# Designing a Nanobody Interface to a Lipocalin-like Domain

The target is a lipocalin-like domain-containing protein from Paenibacillus, and the binder is a nanobody. Residues are numbered sequentially along each chain as shown.

Target sequence: MKQLQKEVFGIWRHSYEEDDEDITVFRPAGYSFAPSRGRDRLEIKPDGTFERSVPARGDGLDTISGEWKLEENNQIKFNYDSKGSSPQKVEITECSDDILKVRKV

Starting nanobody: EVQLVESGGGVVQPGGSLRLSCVASRIPIRSNAFAWYRQTPGNQRDWLATILPNGDTYYADSVKGRFTVSRDNAKNTVYLQMNSLRPEDTALYYCRDFYHGYWGQGTLVTVSS

Backbone model:
């Protein structure tokens, strides 16, 4: 059973080129990404909060935030601050200092 | 039942030290992460420190270098060692687990000359 690792904390950018089936792949902010029109940003913080930056309509980014908790089976549950947003759960399938792989549950 | 119980609070003079304890009962400790927070009346809880299952620690800038979080899995206990205390450290101190998100009842720390 994998445990929450320190490498999970930090800024992650979606590396959609590496996605496979139900696995979503993130790389650290300093990773050499191919040019892209937009990449989701996920920051997981040790204070129990998180932020996501997603492409907004037009030319901006929307940052949304909330709190995270641990769940069974090496899962993280993200609870958004915004009203009406459903919590999201992901299973961490791989985590190191240069890659984060998750599966939506 | 399942709970977190903080203790070790009290009154100290500026520059003093206290060690807070958080005893977890019926909560998984080995795979869990814990954090310490503090709160003054009318304000939100401020995050202070987090300790991960493997022992890695993180601190808020306001307490870095003065506070140390640690854990003793055999005793189901998480500690907060507070050194060089200042009047602004006066608050109700809470621990929280990240597995269930439980909060303790808090332990009061007063730093006053």
């Amino acid at each position: 059973m994998k445990q929450l690792q320190k490498e999970v904390f930090g800024i992650w950018r979606h590396s959609y080129e590496e996605d496979d089936e139900d696995i979503t792949v993130f790389r650290p902010a300093g990773y050499s990404f191919a040019p892209s029109r937009g990449r989701d940003r996920l920051e997981i913080k040790p204070d129990g909060t998180f932020e996501r930056s997603v492409p907004a309509r037009g030319d901006g980014l929307d940052t949304i935030s909330g709190e995270w908790k641990l769940e069974e089976n090496n899962q993280i549950k993200f609870n958004y601050d915004s009203k009406g947003s459903s919590p999201q759960k992901v299973e961490i399938t791989e985590c190191s200092d240069d890659i984060l792989k998750v599966r939506k549950v | 039942e399942v709970q977190l119980v903080e203790s070790g609070g009290g009154v100290v003079q500026p520059g003093g030290s206290l060690r807070l304890s958080c005893v977890a009962s019926r909560i998984p400790i080995r795979s869990n992460a814990f954090a310490w927070y503090r709160q003054t009346p009318g304000n939100q809880r401020d995050w202070l420190a987090t300790i991960l299952p493997n022992g890695d620690t993180y601190y808020a800038d306001s307490v870095k270098g003065r506070f140390t979080v640690s854990r003793d899995n055999a005793k189901n206990t998480v500690y907060l060692q507070m050194n060089s205390l200042r009047p602004e450290d006066t608050a109700l101190y809470y621990c929280r687990d990240f597995y269930h998100g439980y909060w303790g009842q808090g332990t009061l720390v007063t730093v006053s000359s």

Every structure and every outcome below is a prediction model's view of the interface, computed and not measured in a laboratory.

## CDR2 and the tyrosine of CDR3

The first mutant combined two CDR2 edits, Thr50 to Lys and Tyr58 to Thr. In the starting design, the baseline here, the side chain of Thr50 hydrogen-bonded to the backbone of the target's Pro46 and also packed against that residue. Tyr58 lay against the target's Phe9 and Pro46. The predicted affinity of the double mutant, set against the baseline, came out far behind, so the starting design was kept. The model settled on no reliable placement for either new residue. A likely reason is that long, charged lysine fits poorly where small threonine had sat, though the pair cannot be separated.

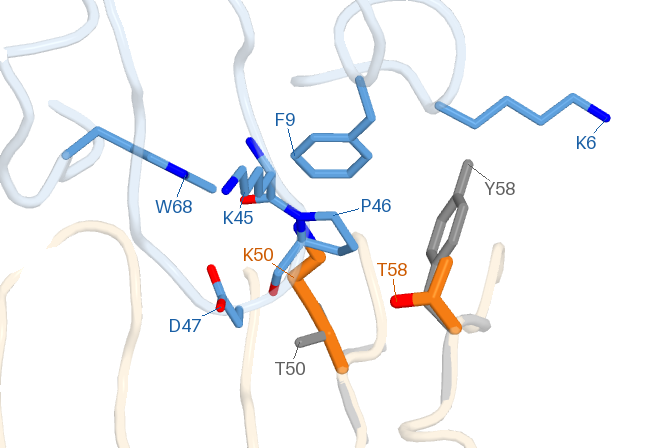
Thr50 to Lys and Tyr58 to Thr, laid onto the earlier design's pose, with the old side chains in gray, the new ones in orange and the target's Lys6, Phe9, Lys45, Pro46, Asp47 and Trp68 in blue. Throughout, dashed lines are the polar contacts of just the one model drawn; some don't hold up in repeat predictions, and the text doesn't count them.

The next mutant paired Pro53 to Ile in CDR2 with Tyr99 to Arg in CDR3. Pro53 touched the target's Gln3, while Tyr99 lay over the target's Leu70, Glu71 and Glu72. With both edits, the binder's predicted hold on the target loosened greatly, and the baseline stood. No dependable pose emerged from which to read new contacts. Arginine's positive charge should suit two glutamates, so charge alone does not explain the result, and neither edit can be blamed by itself.

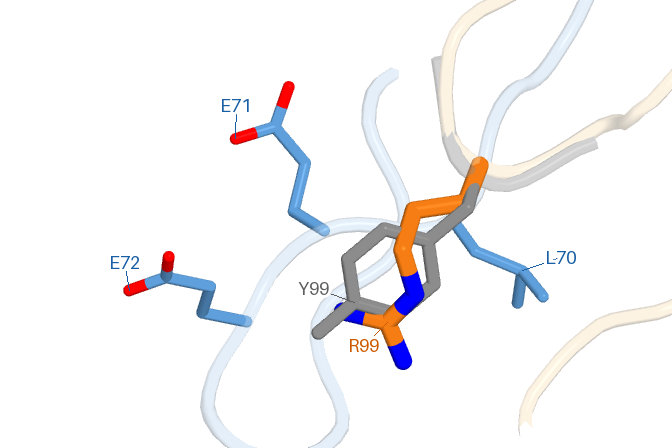
Tyr99 to Arg, laid onto the earlier design's pose, beside the target's Leu70, Glu71 and Glu72.

A single edit followed at the same CDR3 position, Tyr99 to Phe. It kept the aromatic ring that rested on Leu70, Glu71 and Glu72 of the target and removed only the hydroxyl. For this mutant, predicted affinity relative to the baseline fell steeply, and the baseline was retained. The model could not place Phe99 with confidence. Since the hydroxyl is the only difference, the inference is that a polar end matters beside those glutamates.

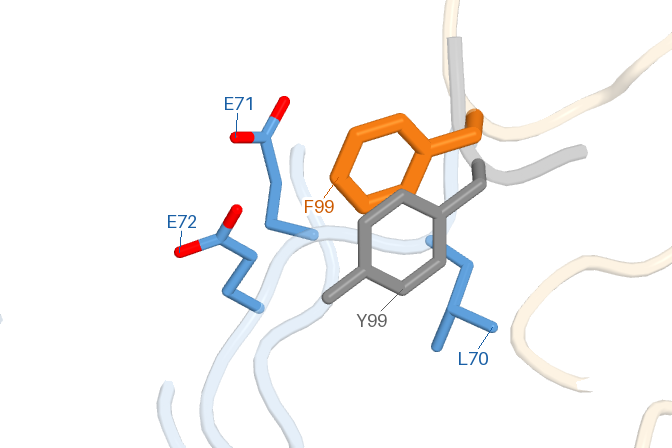
Tyr99 to Phe, with the target's Leu70, Glu71 and Glu72.

Next came Leu52 to Gln together with Tyr99 to Asn. Leu52, in CDR2, packed on the target's Leu4, Gln5, Lys6 and Phe9, and Tyr99 had the contacts already described. Tested against the target, the Leu52 to Gln, Tyr99 to Asn mutant gave a large predicted loss in affinity. The baseline did not change. Neither new side chain had a trustworthy position. Glutamine's polar amide probably suits the greasy surface of Leu4 and Phe9 less well than leucine, but the shorter residue at 99 may have contributed as much.

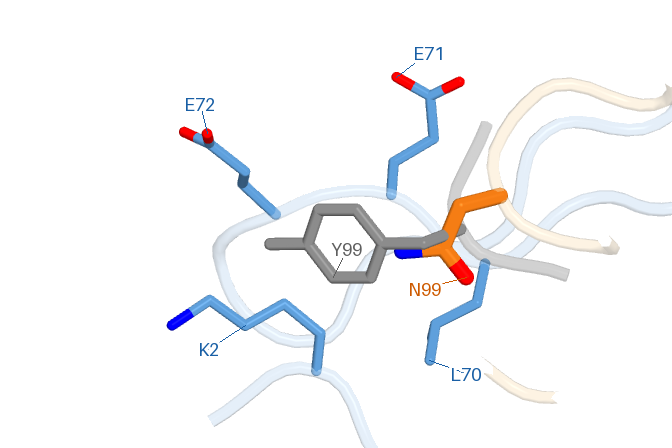
Tyr99 to Asn, with the target's Lys2, Leu70, Glu71 and Glu72.

## The CDR3 core and its charged neighbors

The following mutant carried Asp56 to Glu in CDR2 and Phe98 to Val in CDR3. Asp56 packed against the target's Lys6. Phe98 packed on the target's Gly48, Trp68 and Leu70, and its backbone paired with the backbone of Leu70 through a hydrogen bond. The predicted affinity of this mutant came out far behind the baseline, which was kept. Again the pose was too uncertain to show new contacts. Valine is smaller than phenylalanine and has no ring, so it probably covers Trp68 and its neighbors less fully. The edit at 56 blurs that reading.

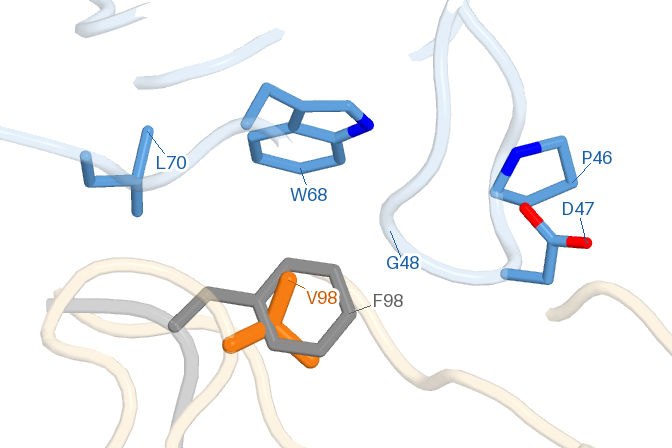
Phe98 to Val, laid onto the earlier design's pose, with the target's Pro46, Asp47, Gly48, Trp68 and Leu70.

A single CDR3 edit came next, Arg96 to Asn. Arg96 formed a salt bridge with the target's Glu67. With asparagine there, the binder's hold on the target was predicted to loosen, plainly but less drastically than in the mutants before it, and the baseline remained in place. Asn96 made only slight contact with the target's Lys69, and Asp56 lost its packing on Lys6. Asparagine carries no charge, so the lost salt bridge is the likeliest reason.

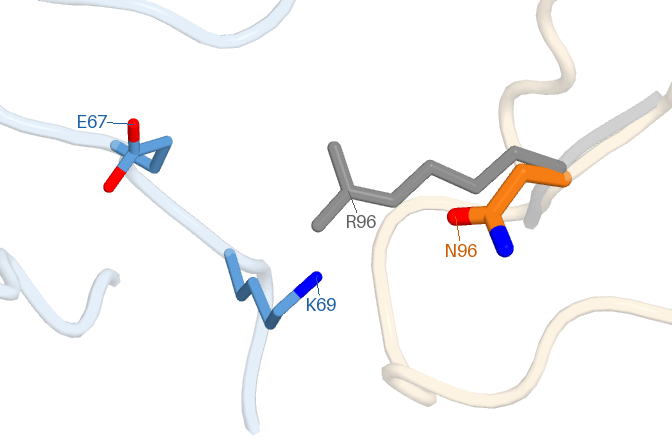
Arg96 to Asn, with the target's Glu67 and Lys69.

Another mutant joined Asp56 to Pro with Gly101 to Glu, the latter near the end of CDR3. Asp56 still packed on the target's Lys6 in the baseline, and Gly101 just grazed the target's Lys69. For this mutant, affinity relative to the baseline was predicted to fall by a large margin, and the baseline was unchanged. No contacts could be read with confidence. Proline removes the negative charge beside Lys6, which may have hurt. A new negative charge near Lys69 evidently did not compensate.

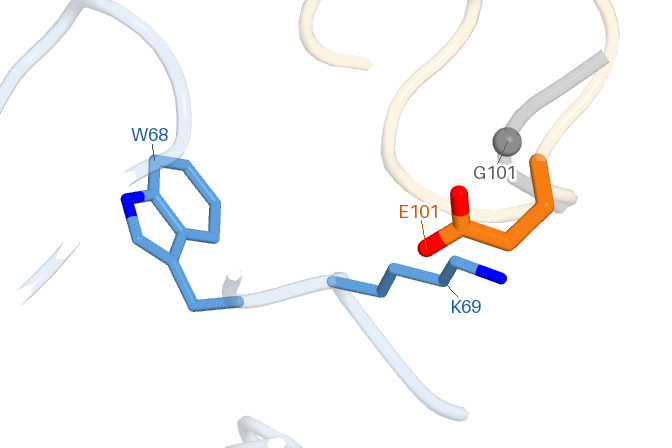
Gly101 to Glu, laid onto the earlier design's pose, with the target's Trp68 and Lys69.

Asp56 to Glu then returned, this time with Phe98 to Ile. The old residues were those of the baseline: Asp56 against Lys6, and Phe98 over Gly48, Trp68 and Leu70 with its backbone hydrogen bond to Leu70. Tested against the target, this mutant gave a large predicted loss in affinity, and the baseline was kept. The interface was not confidently placed. Isoleucine is greasy but not aromatic, so the inference is that a flat ring is preferred against Trp68. Because the Asp56 edit was present again, this remains tentative.

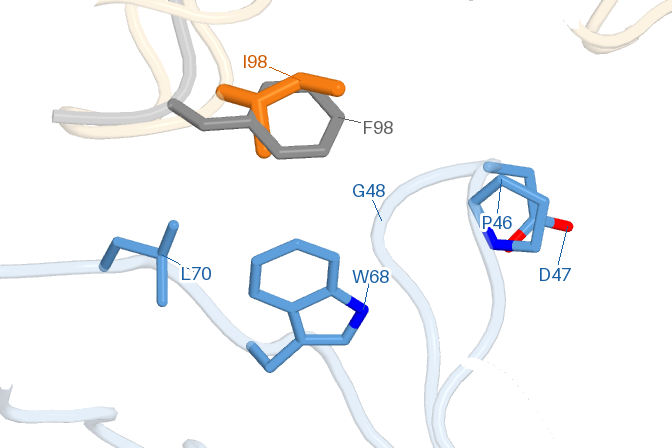
Phe98 to Ile, with the target's Pro46, Asp47, Gly48, Trp68 and Leu70.

## CDR1 and the surface around Leu70

Attention now moves to CDR1, where one mutant carried the single edit Ser31 to Ala. Ser31 made only marginal contact with the target's Leu70. The predicted affinity of the Ser31 to Ala mutant, set against the baseline, came out ahead, and it became the new baseline. Ala31 made the same marginal contact with Leu70. The recorded contacts therefore do not explain the gain.

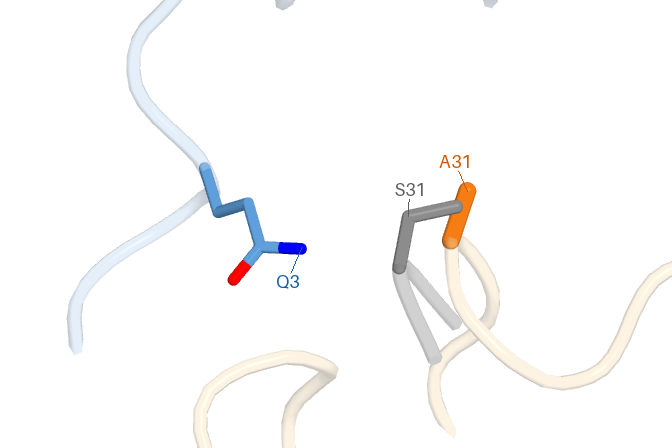
Ser31 to Ala, with the target's Gln3.

On that background, three edits were made together: Asn32 to Thr in CDR1, and Pro53 to Ile and Tyr58 to Val in CDR2. Asn32 lightly touched the target's Leu70, Pro53 packed on Gln3, and Tyr58 packed on Phe9 and Pro46. With the three edits, the binder's predicted hold on the target tightened, and this mutant became the baseline. Each new residue kept the contacts of the one it replaced, while Phe98 gained packing on the target's Asp47. Valine and isoleucine are both greasy and may suit these surfaces, but the gain belongs to the trio and not to any one member.

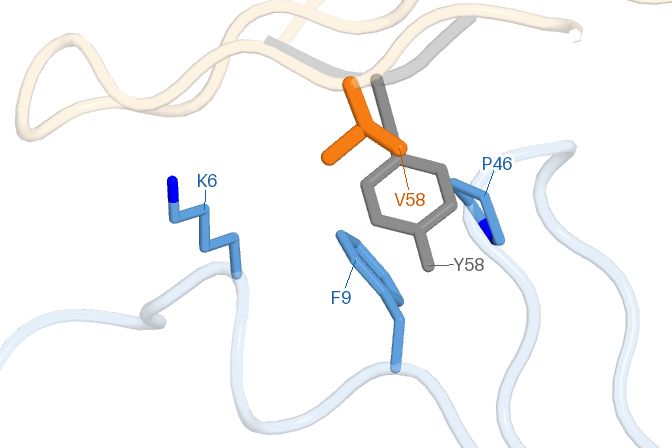
Tyr58 to Val, with the target's Lys6, Phe9 and Pro46.

Two neighboring CDR3 residues changed in the next mutant, Phe98 to Tyr and Tyr99 to Asn. Phe98 now packed on the target's Asp47, Gly48, Trp68 and Leu70, with its backbone bonded to that of Leu70. Tyr99 packed on Leu70, Glu71 and Glu72 and hydrogen-bonded to Glu72. Affinity for the target relative to the baseline was predicted to fall sharply, so the baseline was retained. Tyr98 kept the backbone bond and gained a side-chain hydrogen bond to the backbone of Pro46, but packed only on Trp68. Asn99 bonded to the backbone of Leu70, and the binder's Trp47 lost its hydrogen bond to the backbone of Pro46. The likely cost is the lost packing, which the new polar contacts did not repay.

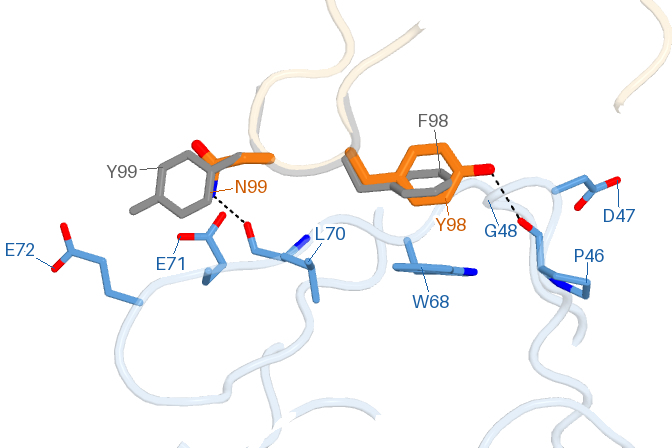
Phe98 to Tyr and Tyr99 to Asn, with the target's Pro46, Asp47, Gly48, Trp68, Leu70, Glu71 and Glu72.

The next mutant combined Ala33 to Ile in CDR1 with Tyr99 to Arg in CDR3. Ala33 barely met the target's Leu70, and Tyr99 had the packing and the Glu72 hydrogen bond just described. Tested against the target, this pair gave a predicted gain in affinity and became the new baseline. Ile33 packed on Trp68 and Leu70, and Arg99 packed on Leu70 while forming a salt bridge with Glu72. Phe98 shifted its packing, gaining Pro46 and losing Leu70. Added greasy contact and matched charge are both plausible reasons, and their shares are unknown. Tyr99 to Arg had fared badly earlier, in a different background and with a different partner.

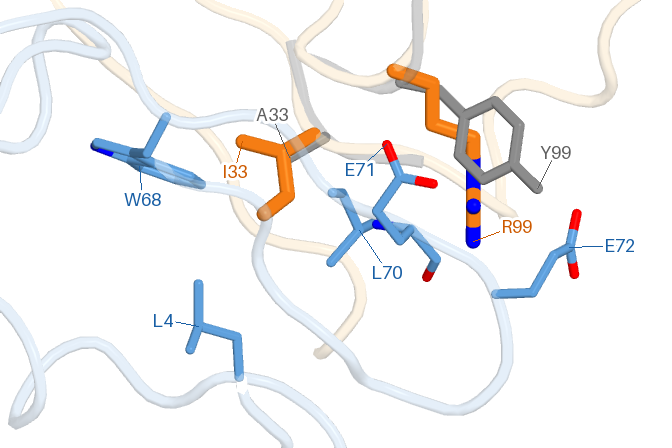
Tyr99 to Arg and Ala33 to Ile, with the target's Leu4, Trp68, Leu70, Glu71 and Glu72.

## CDR2 and CDR3 together

A triple mutant followed: Asn54 to Tyr and Val58 to Thr in CDR2, and Arg96 to Thr in CDR3. The backbone of Asn54 hydrogen-bonded to the target's Gln3, Val58 packed on Phe9 and Pro46, and Arg96 held its salt bridge with Glu67. The predicted affinity of this mutant came out far behind the baseline, which was kept. None of the new residues was placed reliably. Threonine cannot replace arginine's charge opposite Glu67, a probable part of the loss, though three edits were in play.

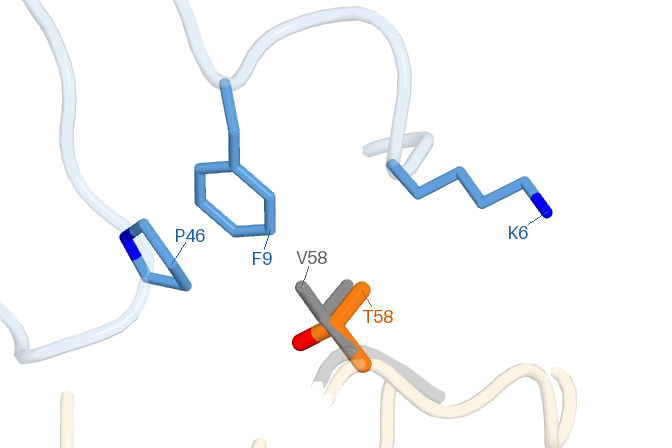
Val58 to Thr, laid onto the earlier design's pose, with the target's Lys6, Phe9 and Pro46.

Another triple mutant carried Leu52 to His, Asp56 to Glu and Phe98 to Lys. Leu52 packed on the target's Leu4, Gln5 and Phe9. Asp56 packed on Lys6 and its side chain hydrogen-bonded to that residue's backbone, although it lay near the like charge of Glu7. Phe98 packed on Pro46, Asp47, Gly48 and Trp68, with its backbone bond to Leu70 intact. With these edits, the binder's hold was predicted to loosen severely, and the baseline stood. No firm contacts were seen. Two greasy residues had given way to polar ones, a likely but unseparated cause.

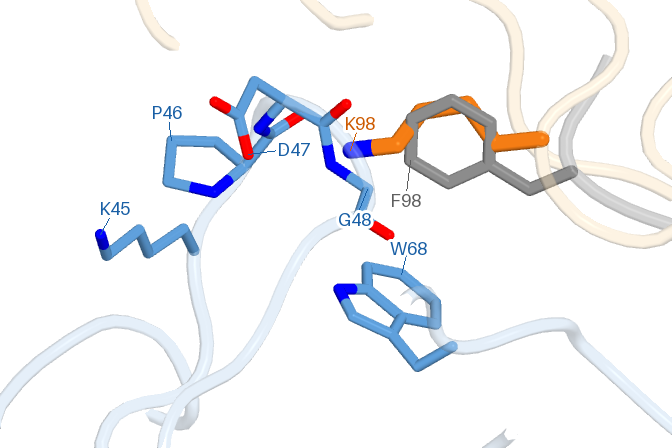
Phe98 to Lys, laid onto the earlier design's pose, with the target's Lys45, Pro46, Asp47, Gly48 and Trp68.

Next, Thr32 to Met in CDR1 was paired with Phe98 to His. Thr32 had only a faint contact with the target's Leu70, and Phe98 had the packing and backbone bond just given. For this mutant, predicted affinity relative to the baseline fell by a large margin, and the baseline was unchanged. His98 kept the backbone bond and its packing on Trp68 but lost Pro46, Asp47 and Gly48. Met32 had no lasting contact, while Asn54 gained packing on Gln3. Histidine's smaller, more polar ring probably fills this site less well.

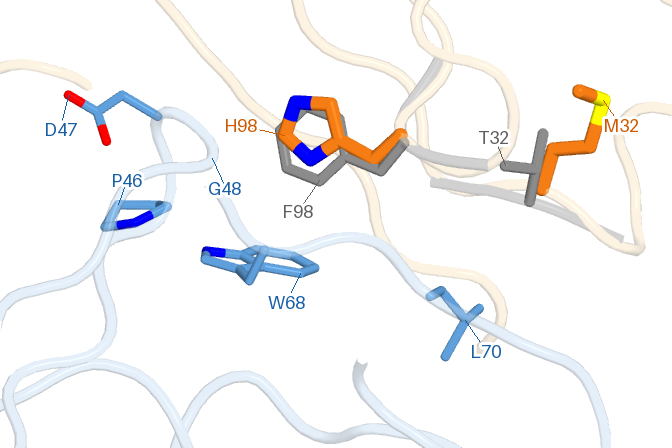
Phe98 to His and Thr32 to Met, with the target's Pro46, Asp47, Gly48, Trp68 and Leu70.

A single CDR2 edit then changed Leu52 to Glu. Leu52 packed on the target's Leu4, Gln5 and Phe9. Tested against the target, this mutant gave a large predicted loss in affinity, and the baseline was retained. Glu52 had no confidently modelled position. A negative charge is a poor match for leucine and phenylalanine, which is the simplest inference here.

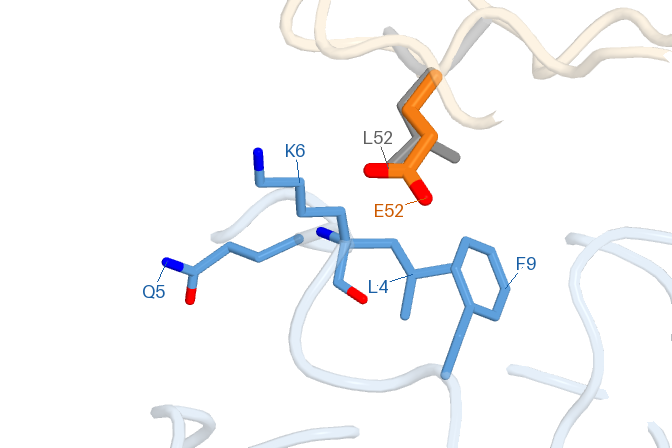
Leu52 to Glu, laid onto the earlier design's pose, with the target's Leu4, Gln5, Lys6 and Phe9.

The next mutant combined Arg30 to Ser in CDR1 with Gly101 to Leu in CDR3. In the baseline, neither Arg30 nor Gly101 made a steady contact with the target. The predicted affinity of this mutant came out ahead, and it replaced the baseline. Ser30 still had no steady contact, but Leu101 packed on the target's Lys69, and the backbone of Arg99 gained a hydrogen bond to Lys69. Leucine probably helps by resting on the greasy part of the lysine side chain, though the edit at 30 was not tested apart.

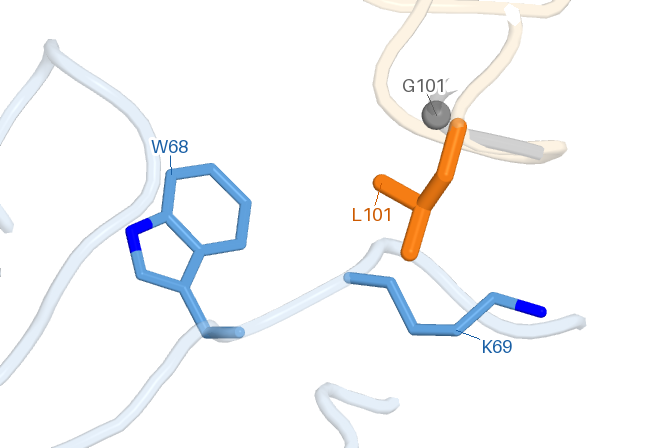
Gly101 to Leu, with the target's Trp68 and Lys69.

## The finished interface

That last mutant was the best design overall, with a predicted affinity far ahead of the starting nanobody's and a confidently modelled interface.

Final nanobody: EVQLVESGGGVVQPGGSLRLSCVASRIPISATIFAWYRQTPGNQRDWLATILINGDTVYADSVKGRFTVSRDNAKNTVYLQMNSLRPEDTALYYCRDFRHLYWGQGTLVTVSS

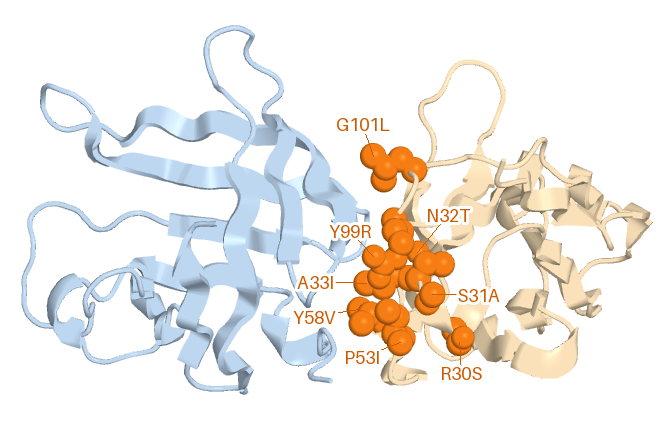
The whole final complex, with the target in pale blue, the binder in pale orange and the side chains that differ from the start as orange spheres.

## What this target wants from a binder

The predictions favor a greasy center with matched charges around it. At binder position 98, phenylalanine outdid valine, isoleucine, tyrosine, histidine and lysine against the target's Trp68 and its neighbors, although every replacement came with another edit. At 52, leucine is favored over Leu4 and Phe9. Glutamate failed there alone, and glutamine and histidine failed in combinations. Isoleucine at 33 and 53 and valine at 58 belonged to improved combinations, while both mutants with threonine at 58 did poorly.

Charge matters at the edges. Arginine at 96 is favored opposite the target's Glu67, as the single asparagine edit showed most clearly. Position 99 seems to want a side chain that is both long and polar: tyrosine served well, phenylalanine and asparagine did not, and arginine succeeded beside Ile33 by pairing with Glu72. Its earlier failure shows that background matters. Aspartate at 56 is best left near Lys6, since glutamate and proline appeared only in losing combinations.

Smaller roles are less certain. Threonine at 50 bonds to the backbone of Pro46, and its one replacement, lysine, failed alongside another edit. At 101, leucine over Lys69 was part of a gain and glutamate part of a loss. Alanine at 31 was favored for reasons the contacts do not reveal.

For this target, then, the predictions advise against placing charge over Leu4 and Phe9, giving up the ring that faces Trp68, or removing the positive charge opposite Glu67.